Biochemist: The target is bis(5'-nucleosyl)-tetraphosphatase [asymmetrical], from an unclassified Candidatus Omnitrophota organism.

Target sequence: MNKEFSAGAVIFKKESANIFFLIIYSSRNKIWGFPKGHLEQGETAKEAAIREIKEEVGFENLHFIDGFKEKVMYETTSKRPPFKGEKIEKYVTYFLCEIKNQDIIVDGREITDYKFLPLDKAERMIRFRNLAILLRRAYDFLQGM

Starting minibinder: VKEASLSELTPGQRRAFERLRELIQTSPRDEVLEYAEEIAAMQAFDPRFRALVESAVRAAFQQ

Here is the predicted structure of the unmutated complex.
Amino acid sequence: MNKEFSAGAVIFKKESANIFFLIIYSSRNKIWGFPKGHLEQGETAKEAAIREIKEEVGFENLHFIDGFKEKVMYETTSKRPPFKGEKIEKYVTYFLCEIKNQDIIVDGREITDYKFLPLDKAERMIRFRNLAILLRRAYDFLQGM
Amino acid sequence: VKEASLSELTPGQRRAFERLRELIQTSPRDEVLEYAEEIAAMQAFDPRFRALVESAVRAAFQQ
């Protein structure tokens, strides 16, 4: 089975003693999740995550939390060449990033809404189980720092 | 399968292979291996490129 690779991040901010996670709404997929996109030839996963986050939500100064790098794998139908329409294994590498007091500018085309939510509320809005597990892992990682 | 020569690479393959060579010089083995798998899998339709990537990794680590 052919493979496709993407990268993105679980993004959070701190306000007082509280942690809020960014979730975004994909109009194409009609789901809440995290910013991500396909690797381009010549990019590392981290470089792809930086580029895609800037493109989708406008952040430029991401603080990457050392030691967090999680890969999510699932089967899906490819939406792009060269495997468009074929069943593929998709691998998404997620980093963990903090932002501070930055305005969000969603791209308005593929990403049409966003929320900053505490863990429990964000988990309930994320219907894809492996992303909800990823979010919990990110929270636990931050608590163990 | 005979590995591709550098002159036979598409522009995308060349960028990926050049980045792999940089990472071999600058990054831990496990990160290099992960990147090598990614770029080879993205080019699964071209087994000669995959052979070139695998050969470069083998030469770099000789294990």
């Amino acid at each position: 089975m052919n493979k496709e690779f993407s990268a993105g991040a679980v993004i959070f901010k701190k306000e007082s003693a509280n942690i809020f996670f960014l979730i975004i709404y994909s109009s194409r997929n009609k789901i809440w999740g995290f910013p991500k996109g396909h690797l381009e030839q010549g990019e590392t996963a981290k470089e792809a995550a930086i580029r895609e986050i800037k493109e989708e939500v406008g952040f430029e100064n991401l603080h990457f939390i050392d030691g967090f790098k999680e890969k999510v794998m699932y089967e899906t139908t490819s939406k792009r060449p060269p495997f468009k329409g074929e069943k593929i294994e998709k691998y998404v590498t997620y980093f963990l990033c903090e932002i501070k007091n930055q305005d969000i500018i969603v791209d308005g085309r593929e990403i049409t809404d966003y929320k900053f939510l505490p863990l429990d509320k964000a988990e309930r809005m994320i219907r894809f189980r492996n992303l909800a597990i990823l979010l919990r892992r990110a929270y636990d990682f931050l608590q163990g720092m | 399968v005979k590995e591709a020569s550098l002159s036979e690479l598409t522009p995308g393959q060349r960028r990926a292979f050049e980045r792999l060579r940089e990472l071999i010089q600058t990054s831990p083995r496990d990160e290099v291996l992960e990147y090598a798998e990614e770029i080879a899998a993205m080019q699964a339709f071209d087994p000669r490129f995959r052979a070139l990537v695998e050969s470069a990794v083998r030469a770099a680590f000789q294990q």

All structures and binding outcomes here are computed, not measured.

The first round changes the binder's second helix: Tyr35 to Phe, Glu38 to Asp and Ile39 to Leu. Tyr35 rests against target Glu43 and Thr44, Glu38 lies on target Phe5 and forms a salt bridge with Lys71, and Ile39 grazes target Gln41. What happens?

Structural biologist: The modelled interaction gets much weaker, and the binder has no reliable placement. Losing a hydroxyl or shortening the acid could matter, but the substitutions cannot be separated. The starting design remains the incumbent.

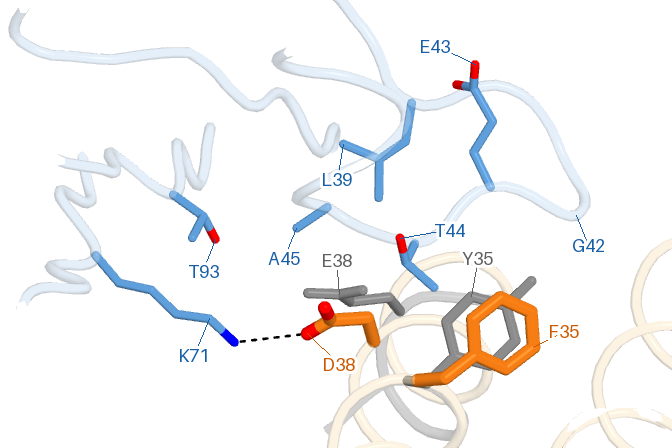
Glu38 to Asp and Tyr35 to Phe near target Leu39, Glu43, Thr44 and Lys71, with old side chains gray, new ones orange and target residues blue. Throughout, dashed lines are the polar contacts of just the one model drawn; only those that persist from model to model count as bonds in the text.

Biochemist: What about Glu38 to Arg alone, at that same contact with target Phe5 and Lys71?

Structural biologist: It is predicted to diminish binding sharply and is dropped. No dependable pose emerges. A longer, positive side chain beside the target's lysine probably brings repulsion or crowding.

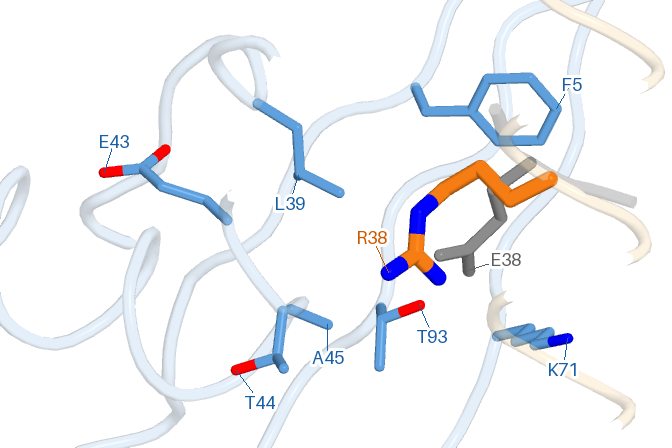
Glu38 to Arg, with target Phe5, Leu39 and Lys71.

Biochemist: Next come Glu38 to Gln, Ala41 to Trp and Gln43 to Tyr. Ala41, also in helix two, sits against target Lys3 and Phe5, while the binder's loop residue Gln43 contacts target Gln41.

Structural biologist: This is expected to be a weaker binder, so the incumbent stays. Gln38 touches target Phe5 and Leu39 but has no salt bridge. Trp41 extends its reach to target Asn2 and Phe83, while Tyr43 only brushes Gln41. The tryptophan's extra coverage apparently cannot offset whatever the combination costs.

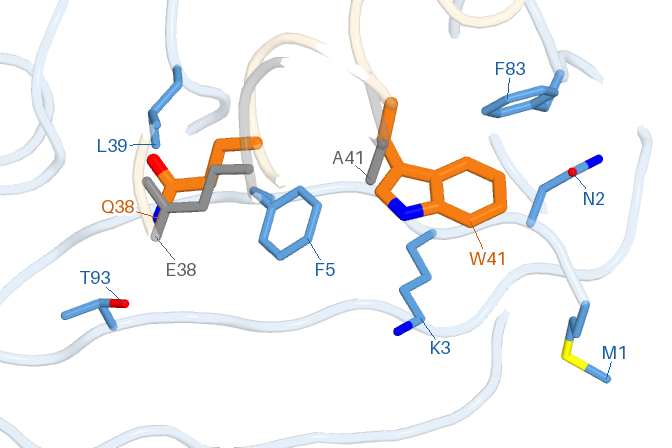
Ala41 to Trp and Glu38 to Gln, with target Asn2, Lys3, Phe5, Leu39 and Phe83.

Biochemist: And Glu3 to Ala, Ala16 to Asn and Arg19 to Lys? Glu3 has no lasting target contact. In helix one, Ala16 skims target Gln41 and Gly42, and Arg19 hydrogen-bonds to the Gly42 backbone and pairs with target Glu47.

Structural biologist: Predicted binding is about unchanged, and none is kept. Ala3 stays clear of the target. Asn16 meets Gln41 and bonds to the Gly42 backbone, while Lys19 loses that bond but retains the salt bridge. The gain and loss may cancel.

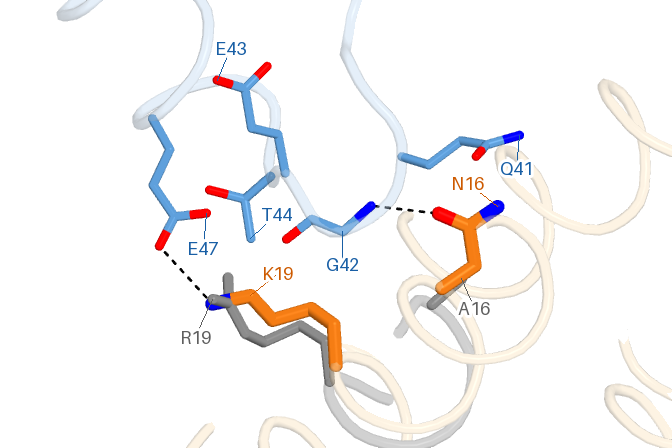
Arg19 to Lys and Ala16 to Asn, with target Gln41, Gly42 and Glu47.

Biochemist: How does Gln43 to Asn fare, where the binder's loop leans on target Gln41?

Structural biologist: The modelled interaction gets much stronger, making this the incumbent. Asn43 hydrogen-bonds to Gln41, suggesting that the shorter side chain positions its amide better. Elsewhere, binder Glu37 gains contact with target Phe5, and Met42 loses it. Binder Glu38 reaches target Leu39 and gives up its Lys71 salt bridge, so that pairing seems dispensable.

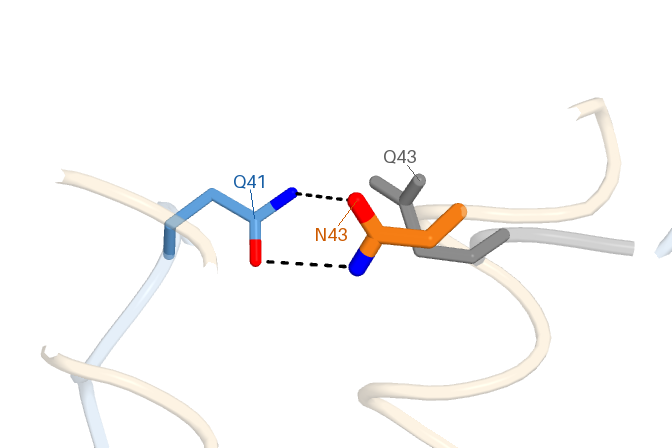
Gln43 to Asn, with target Gln41.

Biochemist: Now take Leu23 to Asp, Tyr35 to His and Glu37 to Gln. Leu23, in helix one, lightly touches target Thr44, and Tyr35 rests on it. Glu37, in helix two, pairs with target Lys3 and lies against Phe5.

Structural biologist: A much weaker binder is expected, with no trustworthy pose, and the incumbent stands. Neutralizing Glu37 rules out its salt bridge, and the other substitutions may spoil the packing around Thr44. Any of these could contribute.

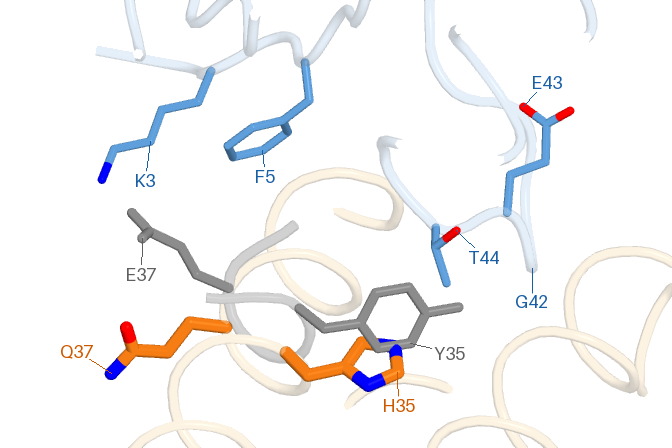
Tyr35 to His and Glu37 to Gln, with target Lys3, Phe5 and Thr44.

Biochemist: What of Glu18 to Asp, Met42 to Leu and Phe45 to Leu? Glu18 makes no steady target contact. Met42, late in helix two, touches target Leu39 and Gln41, and the loop's Phe45 meets target Pro82 and Phe83.

Structural biologist: Together they are predicted to boost binding, and all are carried forward. Leu42 keeps methionine's partners and adds target Glu40, Leu45 retains Pro82 and Phe83, and Asp18 stays off the interface. The less flexible leucine at 42 may fit that target loop better, though its contribution is not isolated.

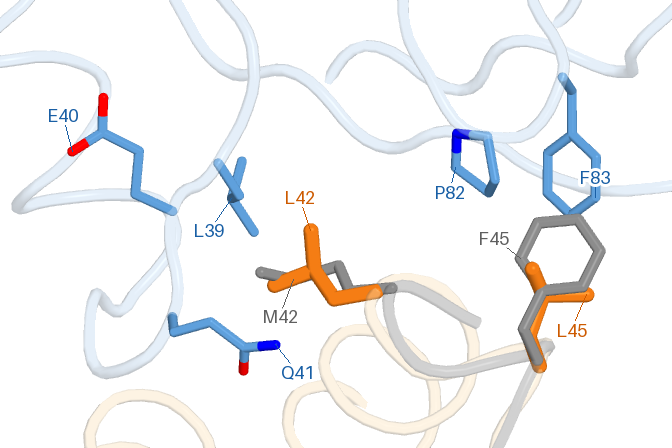
Met42 to Leu and Phe45 to Leu, with target Leu39, Glu40, Gln41, Pro82 and Phe83.

Biochemist: Suppose we combine Gly12 to Gln, Glu38 to Phe and Asn43 to His. Gly12, in helix one, grazes target Gln41, Glu38 lies against target Phe5 and Leu39, and Asn43 has its bond to Gln41.

Structural biologist: The modelled interaction gets far weaker, so they are discarded. Gln12 contacts Gln41, His43 preserves the hydrogen bond, and Phe38 spreads onto target Glu40 and Gln41. However, binder Leu42 loses target Leu39 and Glu40, and Leu45 loses Pro82. The phenylalanine may be displacing its neighbor.

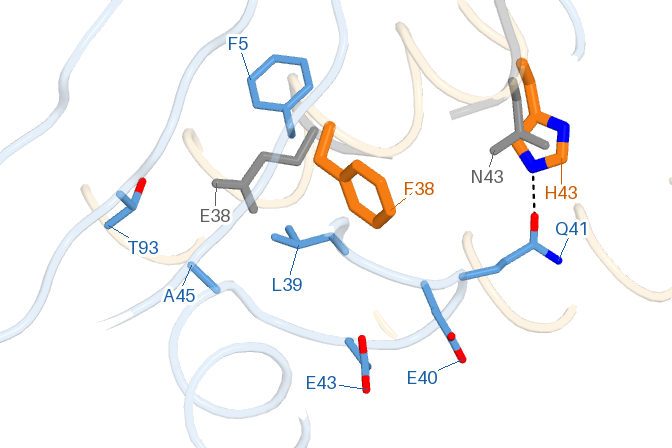
Glu38 to Phe and Asn43 to His, with target Phe5, Leu39, Glu40 and Gln41.

Biochemist: Then Tyr35 to His, Glu37 to Tyr and Glu38 to Ile? The present residues contact target Thr44, Lys3 with Phe5, and Phe5 with Leu39, respectively.

Structural biologist: That set is predicted to diminish binding greatly and is not kept. The complex is too uncertain to assign contacts. Plausibly, it suffers from removing acids near the target's lysines and putting a beta-branched residue in the helix.

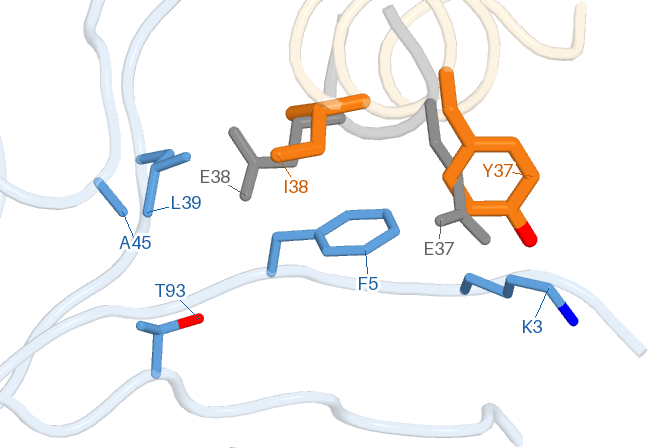
Glu38 to Ile and Glu37 to Tyr, with target Lys3, Phe5 and Leu39.

Biochemist: Consider Gly12 to Thr, Glu34 to Leu and Glu38 to His. Gly12 skims target Gln41, Glu34 in helix two forms salt bridges with target Lys69 and Lys71, and Glu38 covers Phe5 and Leu39.

Structural biologist: The incumbent holds, as this is expected to be a far weaker binder. Thr12 touches Gln41, and Leu34 trades the salt bridges for contact with Phe5, although binder Asp30 picks up Lys69. His38 adds a bond to the target's Glu40 backbone, but binder Leu42 again loses Leu39 and Glu40. Lost charge pairing and a crowding ring at 38 are both plausible causes.

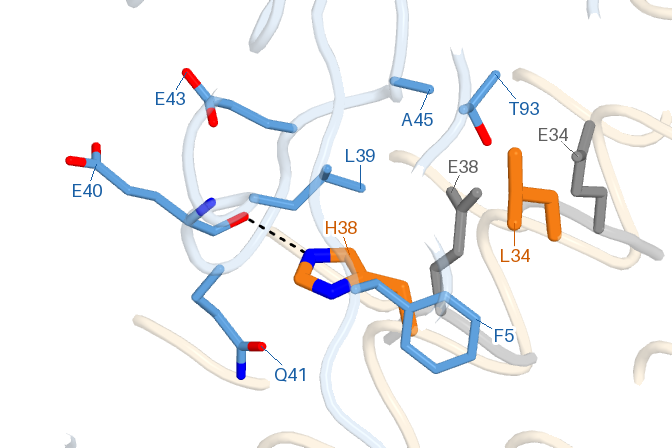
Glu38 to His and Glu34 to Leu, with target Phe5, Leu39 and Glu40.

Biochemist: What does Arg19 to Lys do by itself? The arginine pairs with target Glu47.

Structural biologist: The modelled interaction hardly changes, and arginine stays. Lys19 keeps the salt bridge and touches target Thr44, suggesting that either positive side chain serves here.

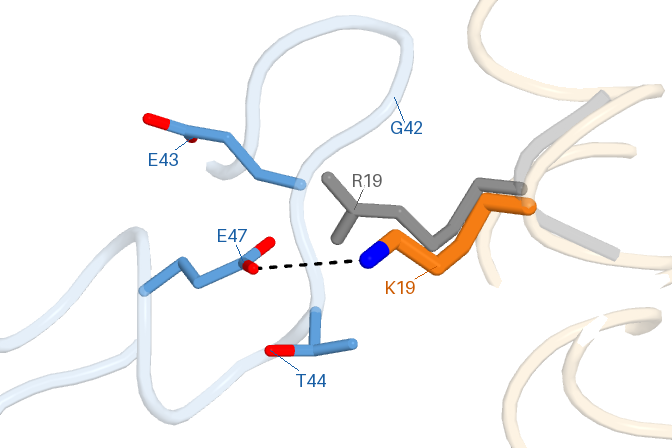
Arg19 to Lys, with target Thr44 and Glu47.

Biochemist: How about Glu34 to Asp, Tyr35 to Phe and Glu38 to Val? Those positions meet target Lys69 and Lys71, Thr44, and Phe5 and Leu39, respectively.

Structural biologist: Predicted binding falls steeply, leaving no convincing pose, and the incumbent is retained. Aspartate may be too short for the lysines, phenylalanine lacks the hydroxyl, and valine suits helices poorly. Their shares are unknown.

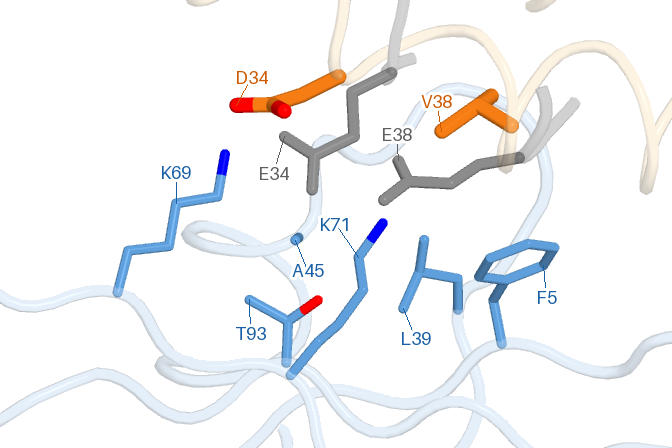
Glu34 to Asp and Glu38 to Val, overlaid on the earlier design's pose, with target Phe5, Leu39, Lys69 and Lys71.

Biochemist: And Leu42 to Pro, where leucine nestles against target Leu39, Glu40 and Gln41?

Structural biologist: The modelled interaction gets much weaker, so leucine remains. Pro42 leaves those partners and only brushes target Pro82, while binder Leu45 loses Phe83. Glu38 regains its Lys71 salt bridge, to no avail. Proline lacks both leucine's reach and a backbone amide hydrogen, so it probably distorts the helix end as well as removing packing.

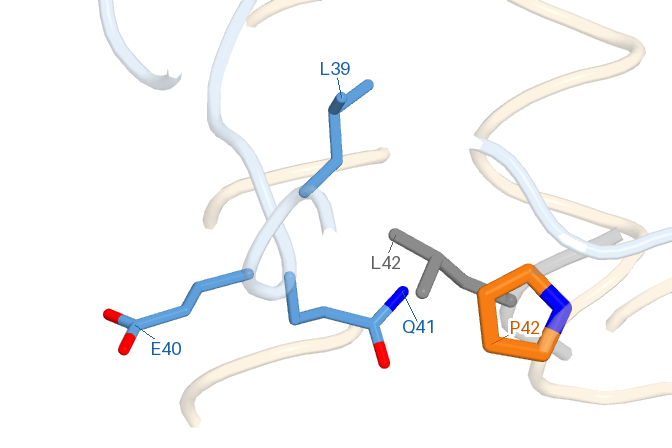
Leu42 to Pro, with target Leu39, Glu40 and Gln41.

Biochemist: What follows from Arg15 to Tyr? This helix-one arginine has only glancing contact with target Gln41 and Gly42.

Structural biologist: It is predicted to diminish binding severely and is dropped. The binder finds no reliable position. Such light contacts do not explain the loss, though arginine's charge may suit this glutamate-rich part of the target.

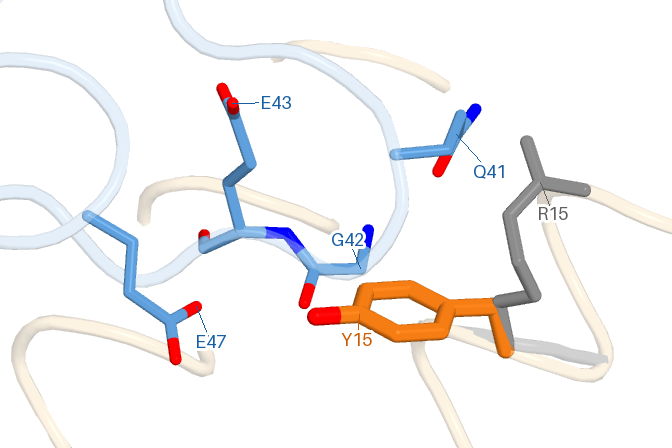
Arg15 to Tyr, overlaid on the earlier design's pose, with target Gln41, Gly42, Glu43 and Glu47.

Biochemist: Next are Ala16 to Ser, Arg21 to Gln and Ala56 to Thr. Ala16 grazes target Gln41 and Gly42. Neither Arg21, in helix one, nor Ala56, in helix three, steadily touches the target.

Structural biologist: This is expected to be a stronger binder and becomes the incumbent. Ser16 hydrogen-bonds to Gln41 and the Gly42 backbone, while Gln21 and Thr56 remain off the interface. Binder Arg19 also gains target Thr44, and Tyr35 regains Glu43. The small hydroxyl is a likely contributor, but it is not tested alone.

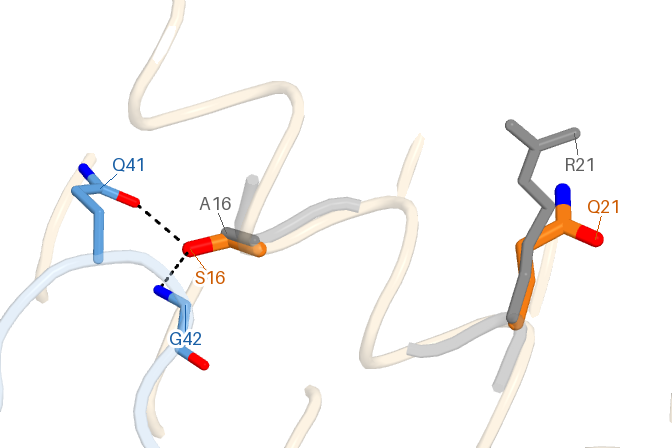
Ala16 to Ser and Arg21 to Gln, with target Gln41 and Gly42.

Biochemist: What about Ser16 to Ala, Arg19 to Tyr and Glu38 to Asp? Ser16 bonds to target Gln41 and Gly42, Arg19 contacts Thr44 and Glu47, and Glu38 lies on Phe5 and Leu39.

Structural biologist: The modelled interaction gets far weaker, with no credible pose, and the incumbent stays. Alanine cannot make serine's bonds, tyrosine cannot form the salt bridge, and aspartate has less reach. The losses may add up.

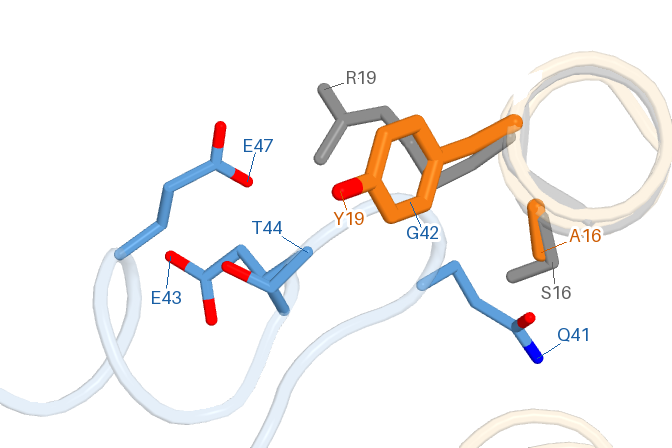
Arg19 to Tyr and Ser16 to Ala, overlaid on the earlier design's pose, with target Gln41, Gly42, Thr44 and Glu47.

Biochemist: Which design comes out best overall?

Structural biologist: The one carrying Ser16, Asp18, Gln21, Leu42, Asn43, Leu45 and Thr56. It is expected to be a much stronger binder than the start, and its interface is predicted with confidence.

Its sequence: VKEASLSELTPGQRRSFDRLQELIQTSPRDEVLEYAEEIAALNALDPRFRALVESTVRAAFQQ

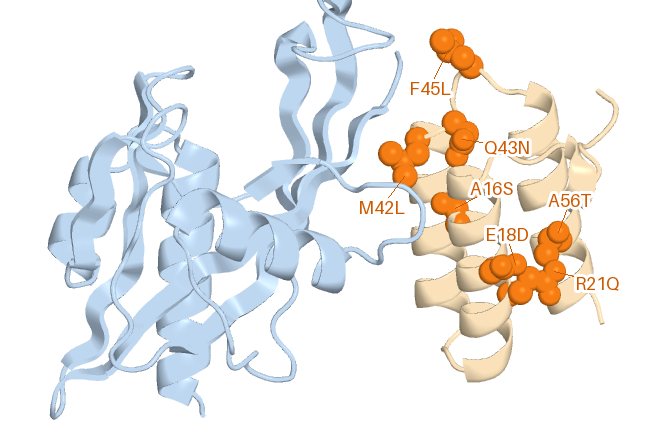
The whole final complex, with the target pale blue, the binder pale orange and side chains that differ from the start as orange spheres.

Biochemist: So what does this target want from a binder?

Structural biologist: The predictions favor small polar partners for the target loop at Gln41 and Gly42: Asn43, which has the clearest evidence, and probably Ser16. They favor arginine or lysine at binder position 19, facing target Glu47, and keeping Arg15.

Along helix two, the favored design sets Glu34 against target Lys69 and Lys71, Glu37 against Lys3, Tyr35 on Glu43 and Thr44, and Glu38 and Ala41 on Phe5. Leu42 fits against target Glu40 and Gln41, while the binder's Ala44 and Leu45 offer nonpolar surface to the target's Pro82–Phe83 patch.

The predictions argue against arginine at 38, proline at 42 and tyrosine at 15. Every variant replacing Glu34, Tyr35, Glu37 or Glu38 also fares worse, though nearly always alongside other substitutions. Avoid adding bulk merely to touch more of the target, since rings at 38 gain contacts while Leu42 loses its own.